Q: The target is a DUF2147 domain-containing protein from Hyphomicrobiales: MIRRVFGAALAAGLMTASMAAAASPDGKWLTESGKTQVQIAPCGSNYCGTIVWQKTPSNDVKNPDAAKRSRPLVGTEMLSDLSADGDNAWKGKLYNFENGKTYTGKMELTDANTLKLSGCIMGGVICKSQTWRRTK

The starting minibinder is: SEFERATPEKLRVAMDRVRRARGLSGALILESPRFHEAFREILKSFSPAERRVSFDYLSDIDPALRDDPELRRVVAQ

Backbone model:
């Protein structure tokens, strides 16, 4: 019985495709008006955004919950439950402290330092959009 | 208050019809001149009470609507 040992050297050319690191919405953002900064960070499997600075500090006076109306807006969650909704895009809730209402929020990174924020109503038929800038 | 519950749905249907008629796949953008034109035209077919409710509803989202003189004239009729 002749035993053949066949050593096949598989030269697998590993083409390491460097995946360009996708920019993350994690970080601190200045609103379009320049009056508010929002810290976006992971919250469970989603992203959330908390007000961390105001040009003019104020309270949550329009909140539908009367018990919350004397609380500072700094520390208030403005963005919640932002789950992935396509490449560089997320969908969740946007709290508007100017009227105390919560809208469908859409968020898109248009580049590493630019975030398009939209508040939408009527099942997404009507939206208002803003551009937020990453702070440095 | 029956108007307050029904009017947002009537407005949604009207706006969605305009969006589809224009061949738009995305949302109507509140800041755009095209939205202002559509909104004024839709309001002309609404009752005075429906105009007020619709105007107030959208002005909560975009307060700049309160500064549109043509829109204010339509709502005042």
């Amino acid at each position: 019985m002749i035993r053949r040992v066949f050593g096949a050297a598989l030269a697998a050319g590993l083409m390491t495709a460097s995946m360009a690191a996708a920019a993350s919405p994690d970080g601190k953002w200045l609103t379009e008006s320049g009056k508010t900064q929002v810290q976006i960070a992971p919250c469970g499997s989603n992203y959330c955004g908390t007000i961390v600075w105001q040009k003019t500090p104020s309270n949550d006076v329009k909140n539908p919950d009367a018990a919350k109306r004397s609380r500072p807006l700094v520390g208030t969650e403005m963005l919640s439950d932002l789950s992935a909704d396509g490449d560089n895009a997320w969908k969740g809730k946007l709290y508007n402290f100017e009227n105390g209402k919560t809208y469908t929020g859409k968020m898109e990174l248009t580049d590493a330092n630019t975030l398009k924020l939209s508040g939408c109503i009527m099942g997404g038929v009507i939206c208002k959009s803003q551009t937020w800038r990453r702070t440095k | 208050s029956e108007f307050e519950r029904a009017t947002p749905e009537k407005l949604r249907v009207a706006m969605d019809r305009v969006r589809r008629a224009r061949g738009l796949s995305g949302a109507l953008i509140l800041e755009s001149p095209r939205f202002h034109e559509a909104f004024r035209e839709i309001l002309k077919s609404f009752s005075p009470a429906e105009r007020r409710v619709s105007f107030d509803y959208l002005s909560d989202i975009d307060p700049a609507l309160r500064d549109d003189p043509e829109l204010r004239r339509v709502v005042a009729q």

A: Every structure and binding outcome discussed here comes from computation rather than experiment.

Q: The first trial is L58D. The binder's L58, in helix 3, only grazes the target's I121 and I126. Should this variant be considered a downgrade from the start?

A: Yes, a large predicted downgrade, so the start remains the incumbent. No reliable bound arrangement emerges. A charge is probably costly beside two isoleucines, and the leucine may also support the binder's own fold.

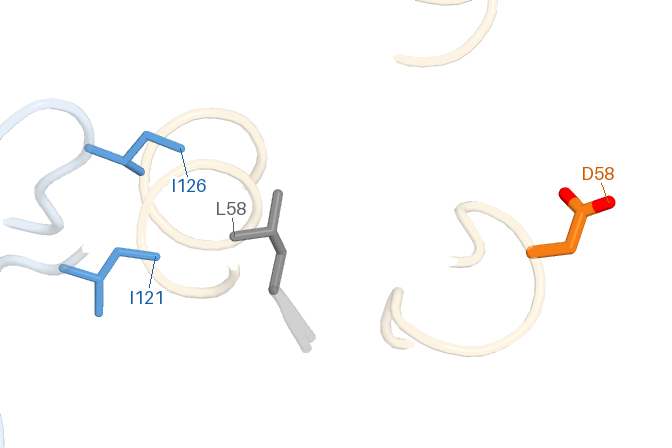
L58D laid onto the earlier design's pose near target I121 and I126, with the old side chain gray, the new one orange and target residues blue. Here and below, any dashes link polar atoms that lie close in one sampled model; only those that persist from model to model count as bonds in the text.

Q: The binder's loop residue E31 lies against target K128, forms a salt bridge with it, and hydrogen-bonds to the backbone of target S129. Is it true that E31V would leave binding unaffected?

A: No, predicted binding drops, and the binder's placement becomes uncertain. Valine's short, nonpolar side chain can make neither polar interaction, which likely accounts for the loss.

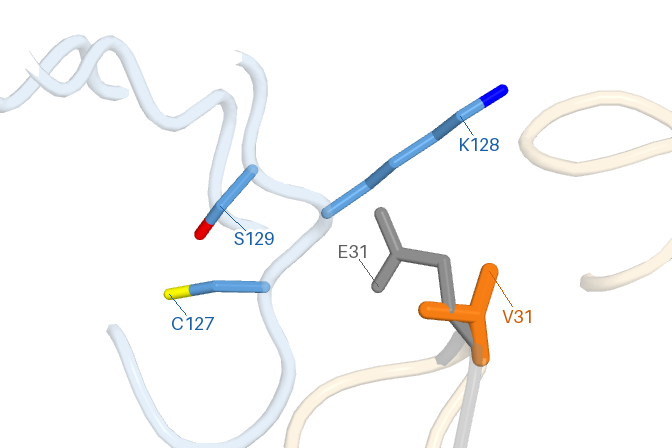
E31V beside target C127, K128 and S129.

Q: In helix 3, the binder's D60 forms a salt bridge with target K101, while its backbone hydrogen-bonds to target N99. With D60Y, does the binder become less sticky?

A: Yes, it is predicted to be less sticky. The complex is too uncertain to read contacts from, but losing the negative charge opposite the lysine is a plausible cause.

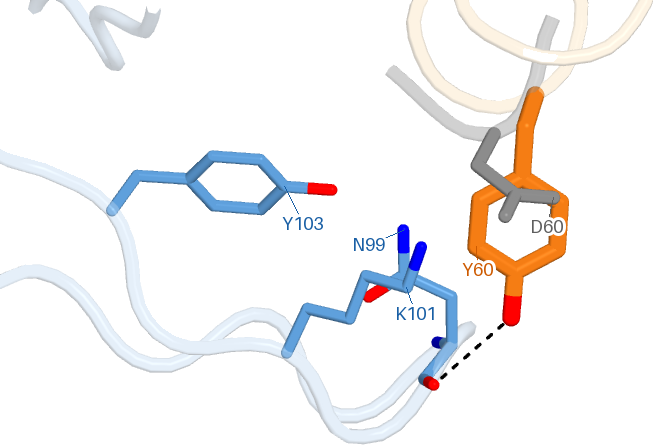
D60Y beside target N99, K101 and Y103.

Q: The binder's loop residue L30 nestles against target I126, C127 and K128, sharing a backbone hydrogen bond with C127. Is binding preserved in L30K?

A: No, it is greatly reduced in the prediction, with no dependable pose. Lysine probably brings a charge into a nonpolar contact, and target K128 may repel it.

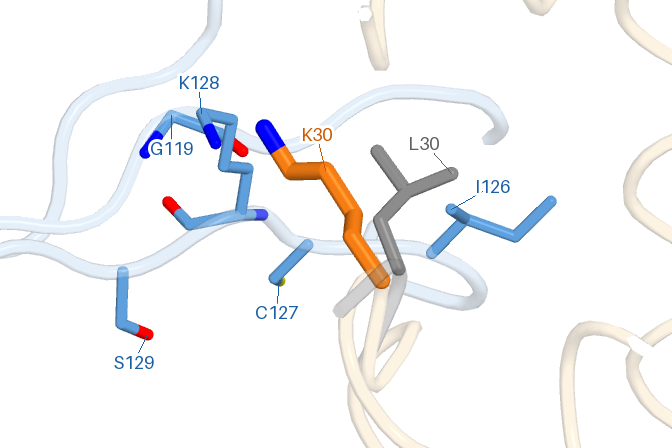
L30K laid onto the earlier design's pose near target I126, C127 and K128.

Q: What happens to binding if that same leucine takes the change L30W?

A: Predicted binding gets weaker, and the pose is again unsettled. The loss is smaller than with lysine, suggesting that hydrophobic character helps but tryptophan is too bulky to fit well.

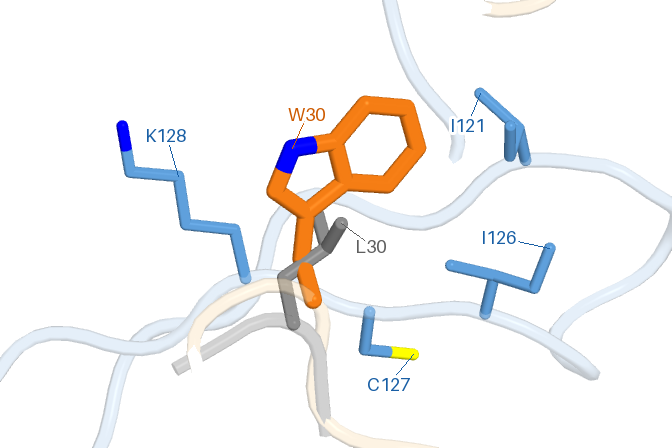
L30W among target I121, I126, C127 and K128.

Q: The binder's R19, in helix 1, just brushes target V125. Should R19W be considered a downgrade from the incumbent?

A: Yes, a predicted downgrade. The variant cannot be placed with confidence, and arginine's faint contact does little to explain why.

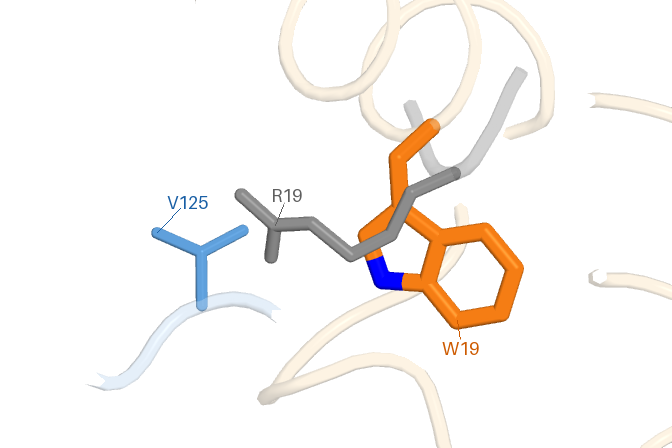
R19W near target V125.

Q: Back at binder D60, with its links to target N99 and K101, would D60H leave binding unaffected?

A: No, binding is expected to drop, and no trustworthy pose results. Histidine is mostly neutral, so like tyrosine it probably cannot replace aspartate's attraction to the lysine.

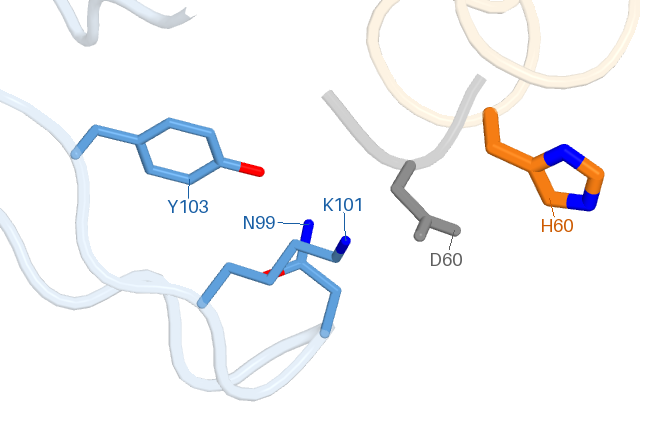
D60H beside target N99, K101 and Y103.

Q: The binder's loop residue A27 rests against target C127. Does A27P make the binder less sticky?

A: No, it is predicted to become stickier, and this variant is the new incumbent. Proline touches the same cysteine. Its ring restricts the backbone, so it may hold the loop in a shape ready to pair with the target strand.

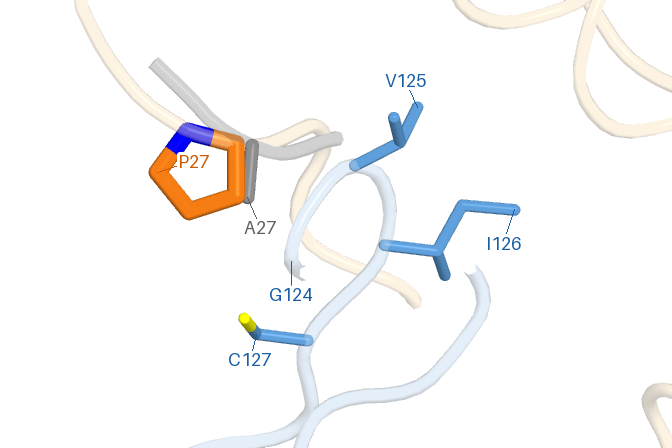
A27P alongside target G124, V125, I126 and C127.

Q: Next door, binder L28 makes backbone-to-backbone hydrogen bonds with target V125 and C127. Is binding preserved in L28A?

A: No, predicted binding is sharply reduced. Alanine keeps those hydrogen bonds, so the contacts do not explain the result. Perhaps the leucine side chain braces the loop against the rest of the binder.

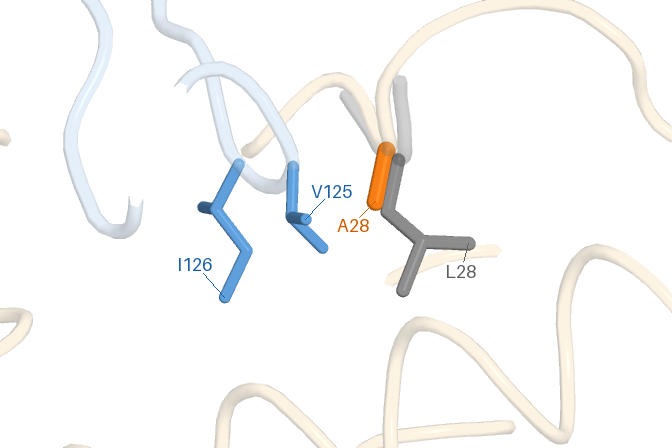
L28A alongside target V125 and I126.

Q: Returning to binder R19 and its glancing contact with target V125, what happens if we go with R19Q?

A: Computed binding gets weaker. Glutamine finds no consistent contact with the target, and binder D16 loses its contact with V125. Since tryptophan also fares worse, arginine may help position this part of helix 1.

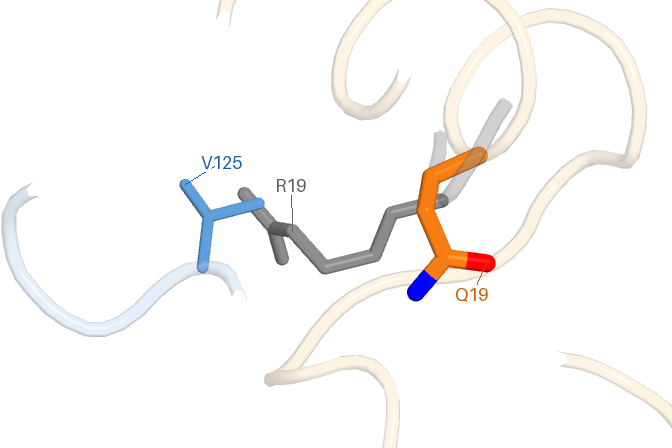
R19Q near target V125.

Q: In helix 2, the binder's F35 presses against target I126. Is F35I a downgrade from the incumbent?

A: Yes, a large predicted downgrade, leaving the bound arrangement in doubt. Isoleucine is still hydrophobic, but it is shorter and branches near the backbone, so it probably cannot fill the space the ring occupies.

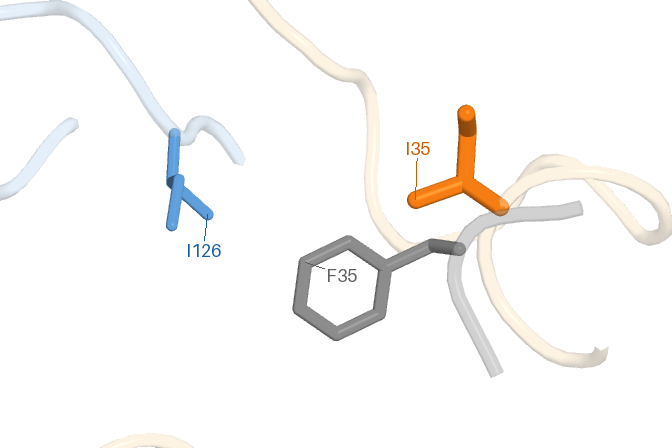
F35I next to target I126.

Q: In the incumbent, binder E31 touches target K128 and hydrogen-bonds to the backbone of target S129, now without a salt bridge. Is it true that E31Q would leave binding unaffected?

A: No, predicted binding rises, and E31Q joins A27P in the incumbent. Glutamine keeps both interactions and also lies against S129. Unlike valine, it retains glutamate's reach and hydrogen bonding, and its neutral amide may be easier to draw out of water.

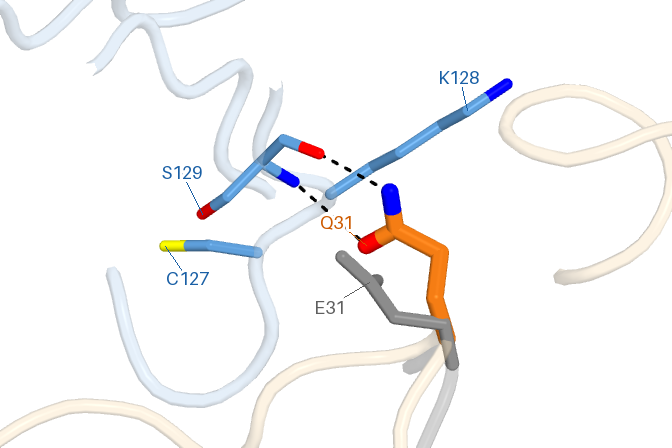
E31Q beside target C127, K128 and S129.

Q: The binder's R12, in helix 1, leans on target M122. With R12K, does the binder become less sticky?

A: No, it is modelled as about equally sticky, and the incumbent keeps arginine. Lysine touches target M122 and also V125, with no clear benefit. Either long side chain seems able to cover the methionine.

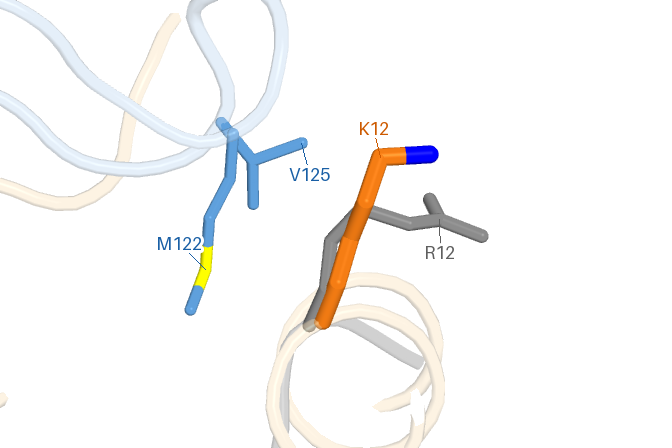
R12K near target M122 and V125.

Q: Binder D60 now rests against target K101, keeping that salt bridge and its backbone hydrogen bond to target N99. Is binding preserved when D60Y is made in this incumbent?

A: No, predicted binding is again reduced. This time contacts can be read: tyrosine lies against N99 and K101, but the salt bridge and hydrogen bond are gone, and binder I61 loses its contact with target K128. The ring's packing appears to be a poor exchange for those polar interactions.

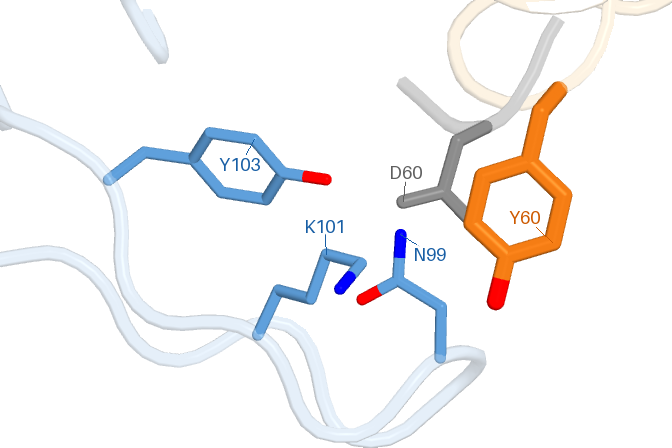
D60Y in the later design, beside target N99, K101 and Y103.

Q: In helix 3, binder Y57 sits against target I121 and M122. What happens to binding with Y57W?

A: It is predicted to get much weaker. Tryptophan touches the same residues, so the contacts alone give no explanation. Its larger ring system may fit awkwardly, or tyrosine's hydroxyl may matter.

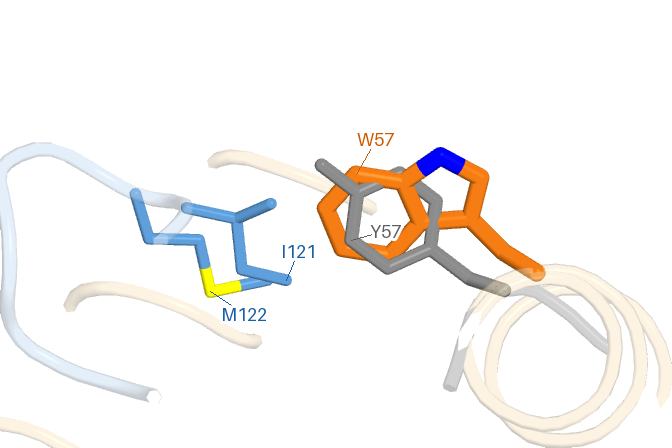
Y57W against target I121 and M122.

Q: The binder's P8, in helix 1, makes only faint contact with target M122. Should P8L be considered a downgrade?

A: No, a predicted upgrade, and P8L is carried forward. Leucine settles against M122, probably extending the hydrophobic cover from binder L11 and R12. Elsewhere, binder P27 gains contact with target I126, and binder I61 trades its packing against target K128 for a backbone hydrogen bond to it, so some of the gain may be indirect.

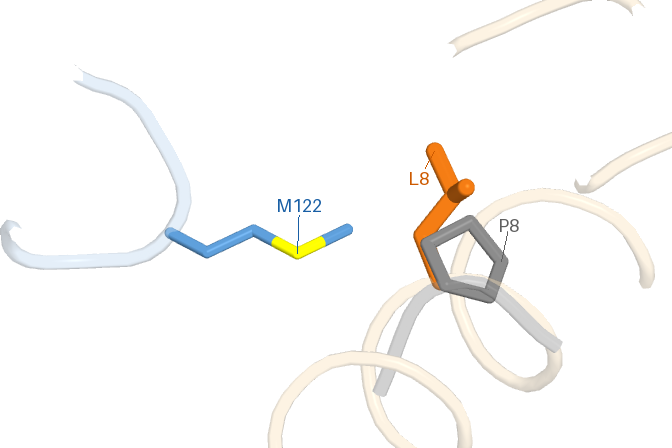
P8L next to target M122.

Q: Binder Q31 now touches target K128 and hydrogen-bonds to the backbone of target S129. Would the reversal Q31E leave binding unaffected?

A: No, predicted binding drops, so glutamine stays. Glutamate keeps both contacts but forms no salt bridge, and binder I61 loses its backbone hydrogen bond to K128. This supports the idea that a neutral amide suits the spot, despite the nearby lysine.

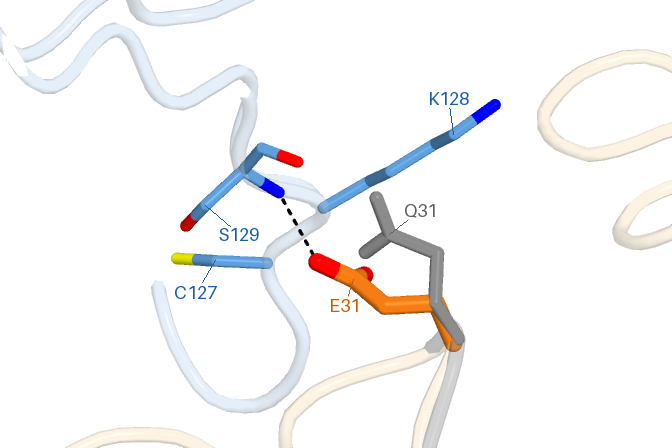
Q31E beside target C127, K128 and S129.

Q: Which design is best overall?

A: The one carrying P8L+A27P+E31Q, which has a confidently modelled interface and is predicted to bind far better than the start. Its sequence is: SEFERATLEKLRVAMDRVRRARGLSGPLILQSPRFHEAFREILKSFSPAERRVSFDYLSDIDPALRDDPELRRVVAQ

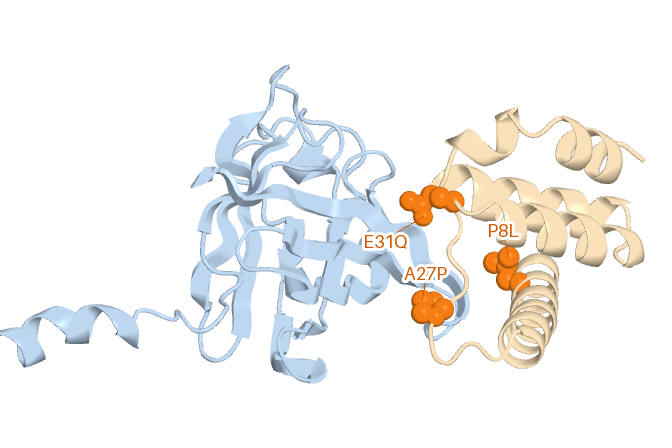
The whole final complex, with the target pale blue, the binder pale orange and the side chains of P8L+A27P+E31Q as orange spheres.

Q: What does this target want from a binder?

A: The predictions favor a loop that pairs with the target strand at V125 and C127 through the backbones of binder L28 and L30, with leucine at both positions and proline at 27. Around it they favor well-fitted hydrophobic packing: binder M15, L30 and F35 on target I126, binder L8, L11, R12 and Y57 around target M122, and binder I61 against target Y103 and I121.

Among the binder's polar positions, they favor glutamine at 31 reaching the backbone of target S129, aspartate at 60 opposite target K101, and arginine at 19, while 12 accepts arginine or lysine. Binder D62 forms a salt bridge with target K128, though no trial tests it.

The largest predicted losses mark what to avoid in the binder: aspartate at 58, lysine at 30, smaller side chains at 28 or 35, and a larger ring at 57.